# Antibody side chains at a charged surface of chorismate mutase

A surface of helices, strands and loops, rich in arginine, lysine and glutamate, poses a chemical problem for an antibody. Charged and polar groups are comfortable in water, so a binder that covers them must replace the interactions they give up. Here that surface belongs to chorismate mutase from the Terrabacteria group, and the binder is an antibody Fv. All effects on binding described here, like the structures behind them, are computed rather than measured.

Target sequence: MNNLRVHAVRGATTTKEDSEQEVLKETKRLLESVCDRNQITDEHQVISIFFTTTKDLQSCFPARAARKLGWTNTALMCAQEIDVEGAITKCIRIMIHYYSHLNHKPEPVYLNEAQSLRPDLNK

Starting design: VH: QVQLQQSGPRLVRPSQTLSLTCAISGDSVSDTEDWWSWIRQSPSRGLEWLGRTYYTDKWKNDYAVSVKSRITVNPDTSRNQFTLQLNSVTPEDTALYYCARDGGTEYRVTFYYWGQGTLVTVSS VL: QSALTQPASVSGSPGQSITISCTGTSSDIGKWDIVTWYQQHPDKAPKVLLYIVDKRLSGVSSRFSGSKSGNTASLTISGLQAEDQADYHCSSFATGTLYVFGGGTKLTVL

Structure prediction before any mutation:
Amino acid sequence: MNNLRVHAVRGATTTKEDSEQEVLKETKRLLESVCDRNQITDEHQVISIFFTTTKDLQSCFPARAARKLGWTNTALMCAQEIDVEGAITKCIRIMIHYYSHLNHKPEPVYLNEAQSLRPDLNK
Amino acid sequence: QVQLQQSGPRLVRPSQTLSLTCAISGDSVSDTEDWWSWIRQSPSRGLEWLGRTYYTDKWKNDYAVSVKSRITVNPDTSRNQFTLQLNSVTPEDTALYYCARDGGTEYRVTFYYWGQGTLVTVSS
Amino acid sequence: QSALTQPASVSGSPGQSITISCTGTSSDIGKWDIVTWYQQHPDKAPKVLLYIVDKRLSGVSSRFSGSKSGNTASLTISGLQAEDQADYHCSSFATGTLYVFGGGTKLTVL
């Protein structure tokens, strides 16, 4: 009996600067960390990945990091985060929809300055 | 429009508990993106963050190390307010006390909304 | 003792520029860009001027600017005006303690 269900998980990180290398590096770290934490080991588990960046990150599409990891068949979408006064800067966010076991509990990942105000999430 | 209105006694005797209340209008104390803090100000130490309460999947607290053993910050969802309790006060706790709102992890403008302040004197 | 060090007072004449420093450590200002500057007039609550080191809120004059180098953040006020006479506070996120403030700086406009 196959007890797979759809789950969703979020992650966020920041970069030091707006450059292609920084965006790809930090997005790769974030994707790997989210997948490791949530036992996502096969591209066929993944339904879609949605990426946002804050407006101050313009050097490349963060979705390129997923393609460079070999995810060539996954639906990927990049968007700009809404520009709210006082919001976090240089931030990359992801949302992954994926199949996992019924009892799986999604574990979000926050890295770099995305984690700064939630120490309770860094156990 | 968010407003924070403070109330509570202005004189507290040493060894007693300081209790203050912050009533919120234009927002909900249980909003998952809003964090509720107490900050105090004294001539000798300036501004000092004391602690916060906030709701995610449950109510959580963070407290400054300097007061962690004596402080409690509690929400009151039925009255849309939150409280400060500081136990075993000494004259060193004499200060102007503020409540303030922080915008959570999505915002980096911390403490944009402040209450009007309550000067509490700890004296015999 | 405040966690961040500010000068106790600074003075300047109308039209001059002044700078207020805020010095911390590698666990706060040196690590995080979550630095906020507040202005406080007598009998009023602090008001945010700058956040994330150098970003002005809407309605804050462009005479106020911020910067950071190493463990020190700086607030610069150009073209001093009489109404700038106030107390100025800095704050930062700090690993392990969340929020730390400077001791405050009294600005006198001569």
């Amino acid at each position: 009996m196959n007890n797979l269900r759809v789950h969703a998980v979020r992650g966020a990180t920041t970069t030091k600067e707006d450059s292609e290398q920084e965006v790809l590096k930090e997005t790769k770290r974030l994707l790997e960390s989210v997948c490791d934490r949530n036992q996502i080991t096969d591209e066929h588990q993944v339904i879609s990945i949605f990426f946002t960046t804050t407006k101050d990150l313009q050097s490349c599409f963060p979705a390129r990091a997923a393609r460079k990891l070999g995810w060539t068949n996954t639906a990927l979408m990049c968007a700009q985060e809404i520009d709210v006064e006082g919001a976090i800067t240089k931030c990359i966010r992801i949302m992954i929809h994926y199949y996992s076991h019924l009892n799986h509990k999604p574990e979000p990942v926050y890295l770099n300055e995305a984690q700064s105000l939630r120490p309770d999430l860094n156990k | 429009q968010v407003q924070l209105q403070q109330s509570g006694p202005r004189l507290v005797r040493p060894s007693q508990t300081l209790s203050l209340t912050c009533a919120i209008s234009g927002d909900s104390v249980s909003d998952t993106e809003d964090w509720w803090s107490w900050i105090r100000q004294s001539p000798s130490r300036g501004l000092e963050w004391l602690g916060r309460t906030y709701y995610t999947d449950k109510w959580k607290n963070d407290y400054a190390v300097s007061v962690k053993s004596r402080i409690t910050v509690n929400p009151d969802t039925s009255r849309n307010q939150f409280t400060l309790q500081l136990n075993s006060v000494t004259p060193e706790d004499t200060a102007l006390y503020y409540c303030a709102r922080d915008g959570g992890t999505e915002y980096r403008v911390t403490f944009y909304y402040w209450g009007q302040g309550t000067l509490v004197t700890v004296s015999s | 003792q405040s966690a961040l060090t500010q000068p106790a007072s600074v003075s300047g004449s109308p039209g001059q520029s002044i700078t207020i420093s805020c010095t911390g450590t590698s666990s706060d200002i040196g690590k995080w860009d979550i630095v906020t500057w507040y202005q406080q007039h007598p009998d009023k609550a602090p008001k945010v001027l700058l956040y994330i080191v150098d970003k002005r809120l809407s309605g804050v004059s462009s005479r106020f600017s911020g910067s950071k180098s190493g463990n020190t953040a700086s607030l610069t006020i150009s073209g001093l005006q009489a109404e700038d006479q106030a107390d100025y506070h800095c704050s930062s996120f700090a690993t392990g303690t969340l929020y730390v403030f400077g001791g405050g700086t009294k600005l006198t406009v001569l």

HC and LC mark the antibody's heavy and light chains, each numbered sequentially. Every design is made from the incumbent, the best design so far, and compared with it.

## Design 1: HC Y107D

Problem: HC Y107 lies in CDR-H3, and its contacts are unknown because the starting design cannot be placed reliably on the target. What does aspartate do here?

Solution: The design is predicted to bind more weakly, so tyrosine stays. The placement remains uncertain, and no contacts explain the result.

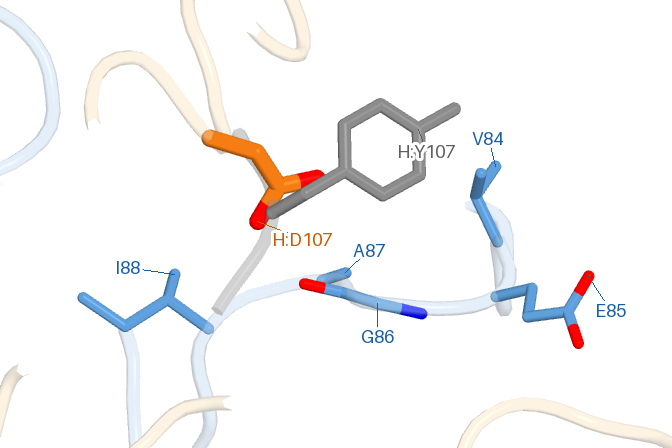
HC Y107D, with the old side chain in gray, the new one in orange, and target V84, E85, G86, A87 and I88 in blue. Dashes in these pictures mark polar contacts in a single prediction; some don't hold up in repeat predictions, and the text doesn't count them.

## Design 2: LC T97Y

Problem: LC T97, in CDR-L3, likewise has no assignable contacts. What follows when it becomes tyrosine?

Solution: This design is predicted to bind far more tightly and becomes the incumbent. In a now well-defined complex, LC Y97 hydrogen bonds to target Q115 and rests against target Q115, P119 and N122. Tyrosine probably suits this patch by pairing a broad ring, a good partner for proline, with a polar hydroxyl.

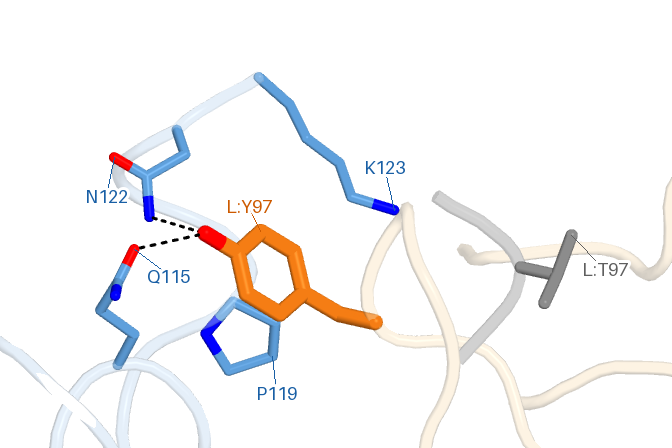
LC T97Y near target Q115, P119, N122 and K123, with the two designs superimposed.

## Design 3: HC T56N

Problem: HC T56, in CDR-H2, just grazes target D120. How does asparagine compare?

Solution: It is predicted to bind more weakly, and threonine is kept. No reliable complex emerges, and the faint original contact does little to explain the loss.

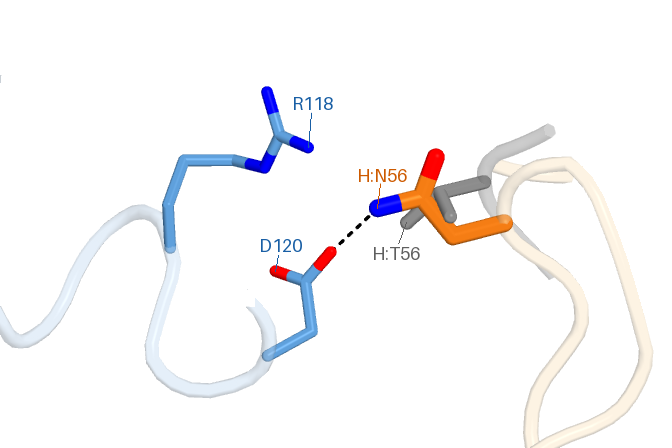
HC T56N beside target R118 and D120.

## Design 4: HC E106I/LC I34L

Problem: HC E106, in CDR-H3, forms a salt bridge with target R10, while LC I34, in CDR-L1, lies against target S116. What happens with isoleucine and leucine in their respective places?

Solution: Predicted to bind far more weakly, the design is dropped. Its position on the target is uncertain. Isoleucine cannot pair with arginine's charge, which is a likely cause, but neither mutation is tested alone.

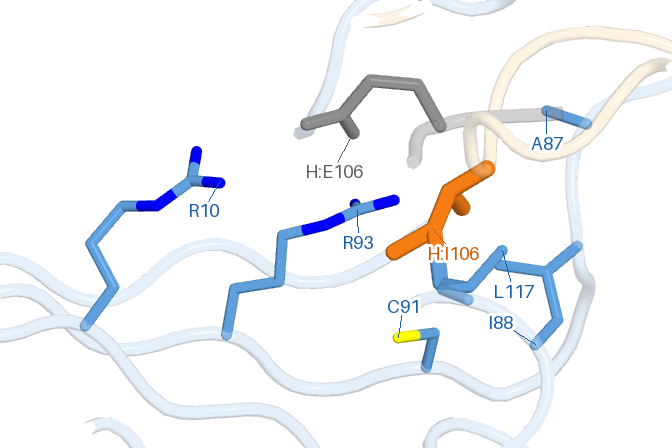
HC E106I among target R10, A87, I88, C91, R93 and L117.

## Design 5: LC Y51A

Problem: The framework residue LC Y51 sits against target G86 and hydrogen bonds to its backbone. What is the effect of alanine?

Solution: The antibody is predicted to bind far more weakly and has no dependable placement, so tyrosine remains. Glycine leaves its backbone accessible to a ring and a hydroxyl, and alanine probably suffers from offering neither.

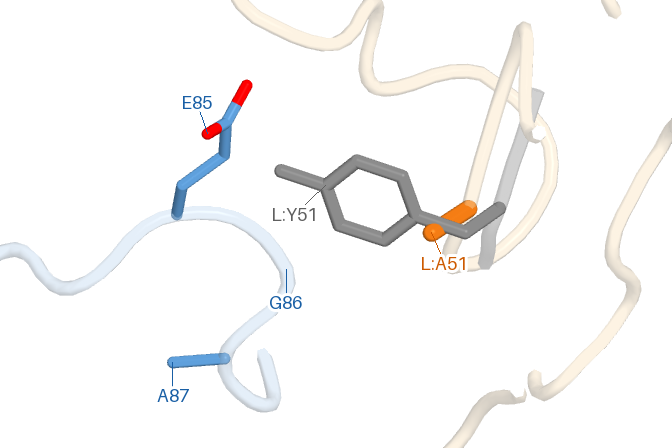
LC Y51A beside target E85, G86 and A87.

## Design 6: HC V109Q/LC W32Y

Problem: HC V109, in CDR-H3, shares a backbone hydrogen bond with target G86. LC W32, in CDR-L1, covers target E113 and Q115. How do glutamine and tyrosine fare at these positions?

Solution: The design is predicted to bind more weakly, and the incumbent stands. HC Q109 touches target G86 but hydrogen bonds to the backbone of target E85 instead. LC Y32 loses target Q115 and keeps E113, which LC I34 now also meets. Either the altered backbone pairing or the smaller ring could be responsible.

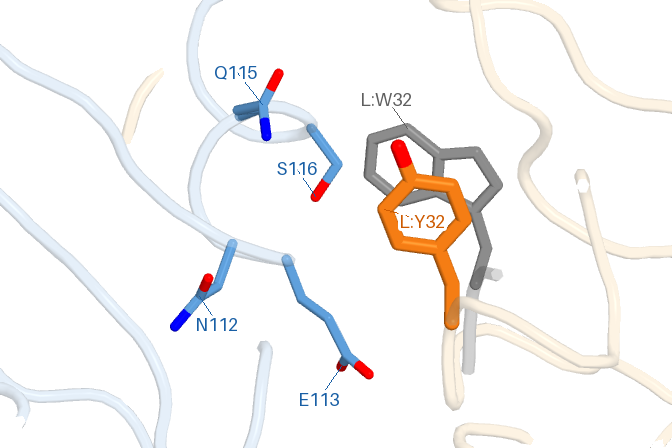
LC W32Y near target N112, E113, Q115 and S116.

## Design 7: HC E106R

Problem: HC E106 pairs with target R10. What if this glutamate becomes arginine, with no other mutation?

Solution: The result is predicted to bind far more weakly, and glutamate is retained. The complex is no longer well defined. Reversing the charge probably turns attraction into repulsion near target R10, and a need for an acid here also fits design 4.

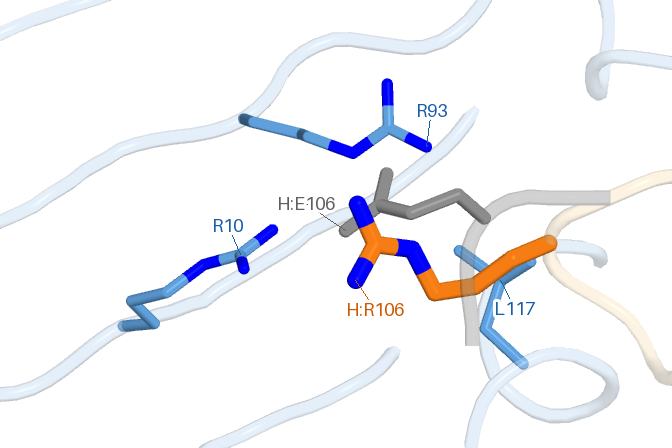
HC E106R near target R10, R93 and L117, with the two designs superimposed.

## Design 8: HC W35R/LC W32Y

Problem: HC W35, in CDR-H1, leans on target P119, and LC W32 meets target E113 and Q115. What comes of changing them to arginine and tyrosine?

Solution: This design is predicted to bind far more weakly and is set aside. It cannot be placed with confidence. Design 6 shares LC W32Y and loses less, hinting that the ring against proline matters, though HC W35R is never isolated.

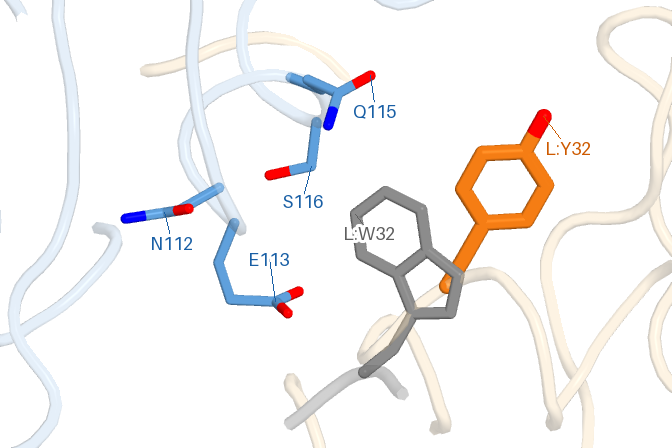
LC W32Y with target N112, E113, Q115 and S116.

## Design 9: LC I34V

Problem: LC I34 contacts target S116. Does valine, one carbon smaller, make a difference?

Solution: With valine the antibody is predicted to bind more weakly, so isoleucine stays. LC V34 only brushes target E113, and LC W32 loses target Q115. HC R108 gains contact with target I88, and LC Y97 with target S116, apparently without compensating. Isoleucine may help seat CDR-L1 against this helix.

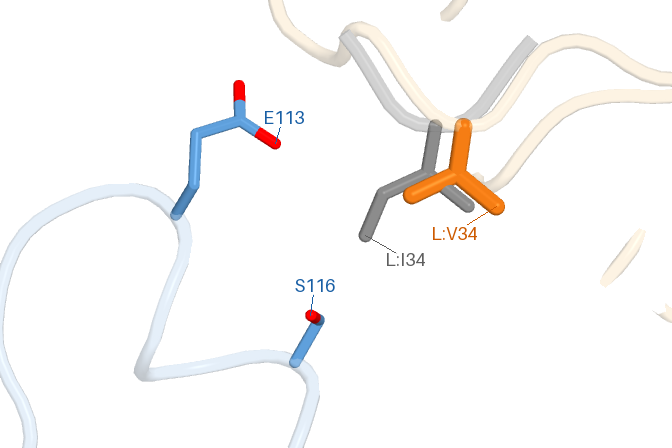
LC I34V beside target E113 and S116.

## Design 10: HC T105Y/LC Y97I

Problem: HC T105, in CDR-H3, rests against target R118. LC Y97 hydrogen bonds to target Q115 and also touches P119 and N122. What do tyrosine at the first position and isoleucine at the second produce?

Solution: The design is predicted to bind more weakly, and neither mutation is kept. Its contacts are uncertain. Losing the ring and hydroxyl of LC Y97 is a plausible cause, although added bulk at HC 105 may contribute.

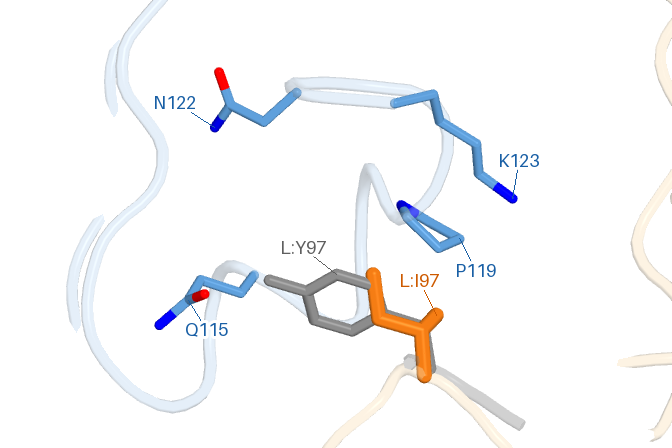
LC Y97I near target Q115, P119, N122 and K123.

## Design 11: LC K55N

Problem: LC K55, in CDR-L2, makes glancing contact with target T89. How does a shorter, neutral asparagine fare?

Solution: Predicted to bind more tightly, this design becomes the incumbent. LC N55 still only skims target T89, while HC R108 gains contact with target I88. The local contacts do not explain the gain, which may be indirect.

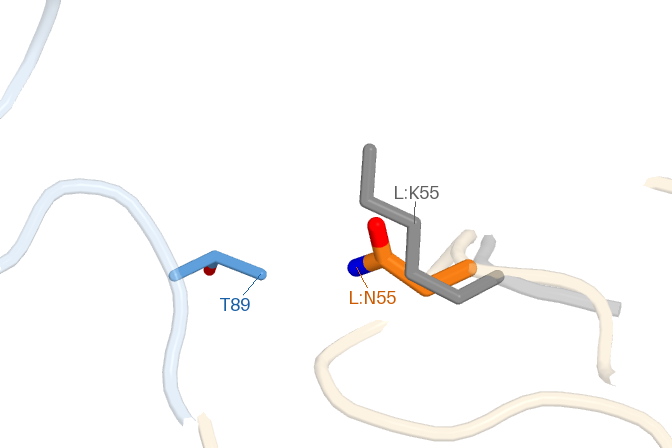
LC K55N beside target T89.

## Design 12: HC K60H/HC R108T

Problem: HC K60, in CDR-H2, forms a salt bridge with target D120. HC R108, in CDR-H3, shares a backbone hydrogen bond with target G86 and touches target I88, S116 and L117. What happens when they become histidine and threonine?

Solution: The design is predicted to bind more tightly, and both mutations enter the incumbent. HC H60 touches target D120 without the salt bridge, and HC T108 lies against target G86. New hydrogen bonds join HC Y54 to the backbone of target D120, HC T56 to that same aspartate, and the HC N61 backbone to target K123. The shorter side chains may let CDR-H2 settle more snugly, but the credit cannot be divided between them.

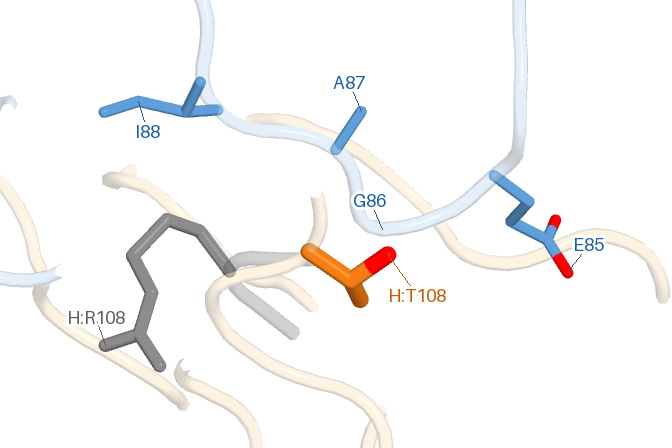
HC R108T near target E85, G86, A87 and I88, with the two designs superimposed.

## Design 13: LC Y97T

Problem: LC Y97 still hydrogen bonds to target Q115 and also contacts P119 and N122. What does threonine do in the present incumbent?

Solution: The reversion is predicted to bind more weakly, so tyrosine is retained. LC T97 reaches only target P119, and HC Y54 and HC T56 lose their hydrogen bonds to target D120. The ring therefore seems to support the neighboring heavy-chain contacts as well as its own.

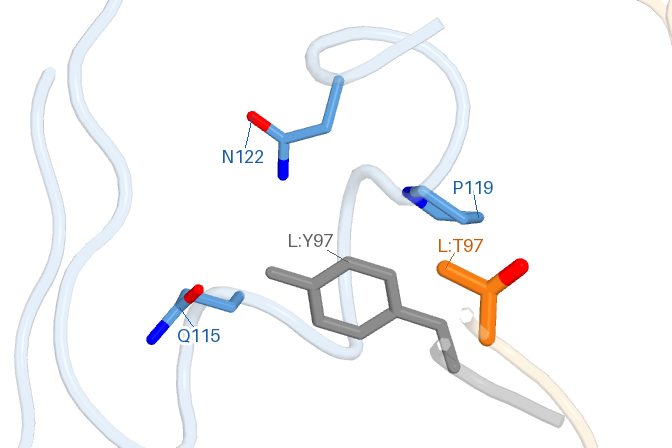
LC Y97T beside target Q115, P119 and N122.

## Design 14: LC F93P

Problem: LC F93, in CDR-L3, presses against target S116. What is the effect of proline?

Solution: This design is predicted to bind far more weakly, leaving the incumbent in place. LC P93 has no persistent target contact, and LC S58 loses a hydrogen bond to target E85. Proline removes the aromatic ring and restricts the backbone, which may shift how the light chain sits.

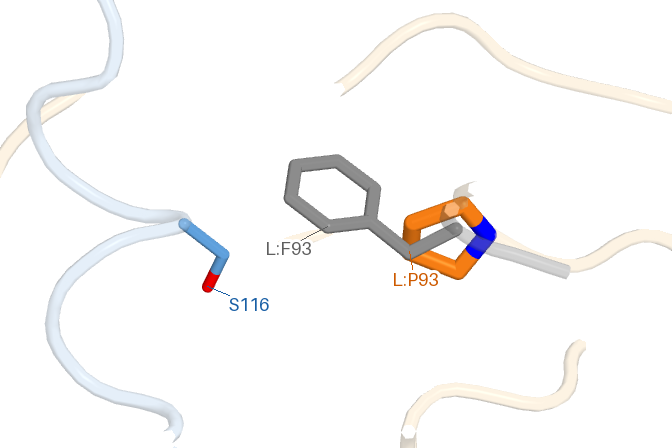
LC F93P beside target S116.

## Design 15: HC T105K

Problem: In this incumbent, HC T105 lightly brushes target L117. How does lysine compare?

Solution: The design is predicted to bind more weakly, and threonine stays. HC K105 lies against target R118, and HC Y54 loses its hydrogen bond to the target D120 backbone. Like charges may repel, while a preference for a small residue would also fit design 10.

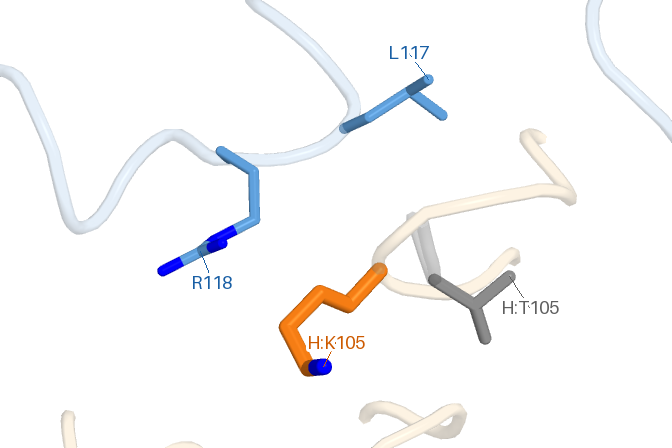
HC T105K near target L117 and R118.

## LC T97Y/LC K55N/HC K60H/HC R108T

The best overall is design 12, which carries these four mutations. It has a confidently modelled interface and is predicted to bind far more tightly than the start.

Final design: VH: QVQLQQSGPRLVRPSQTLSLTCAISGDSVSDTEDWWSWIRQSPSRGLEWLGRTYYTDKWHNDYAVSVKSRITVNPDTSRNQFTLQLNSVTPEDTALYYCARDGGTEYTVTFYYWGQGTLVTVSS VL: QSALTQPASVSGSPGQSITISCTGTSSDIGKWDIVTWYQQHPDKAPKVLLYIVDNRLSGVSSRFSGSKSGNTASLTISGLQAEDQADYHCSSFATGYLYVFGGGTKLTVL

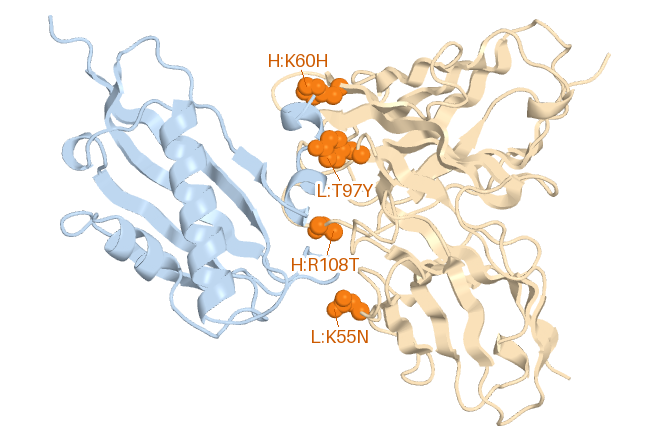
The whole final complex, with the target in pale blue, the binder in pale orange and side chains that differ from the start as orange spheres.

## What this target wants from a binder

The predictions favor an acid at HC 106, where glutamate forms salt bridges with target R10 and R118 in the final complex. Nearby, HC Y107 and HC V109 pair backbone to backbone with target I88 and G86, and tyrosine at LC 51 holds the same loop.

Along the target's helical stretch, the predictions favor aromatic side chains: tyrosine at LC 97 against Q115, P119 and N122, and phenylalanine at LC 93 against S116. Tryptophans at HC 35 and LC 32 also appear useful, though they are tested only in paired mutations. Target D120 is met by hydrogen bonds from HC Y54 and HC T56. Isoleucine is preferred at LC 34, asparagine at LC 55, and HC H60 with HC T108 as a pair.

The predictions argue against positive charge at HC 105 or HC 106, aspartate at HC 107, asparagine at HC 56, proline at LC 93, and stripping away the rings that lie against the target.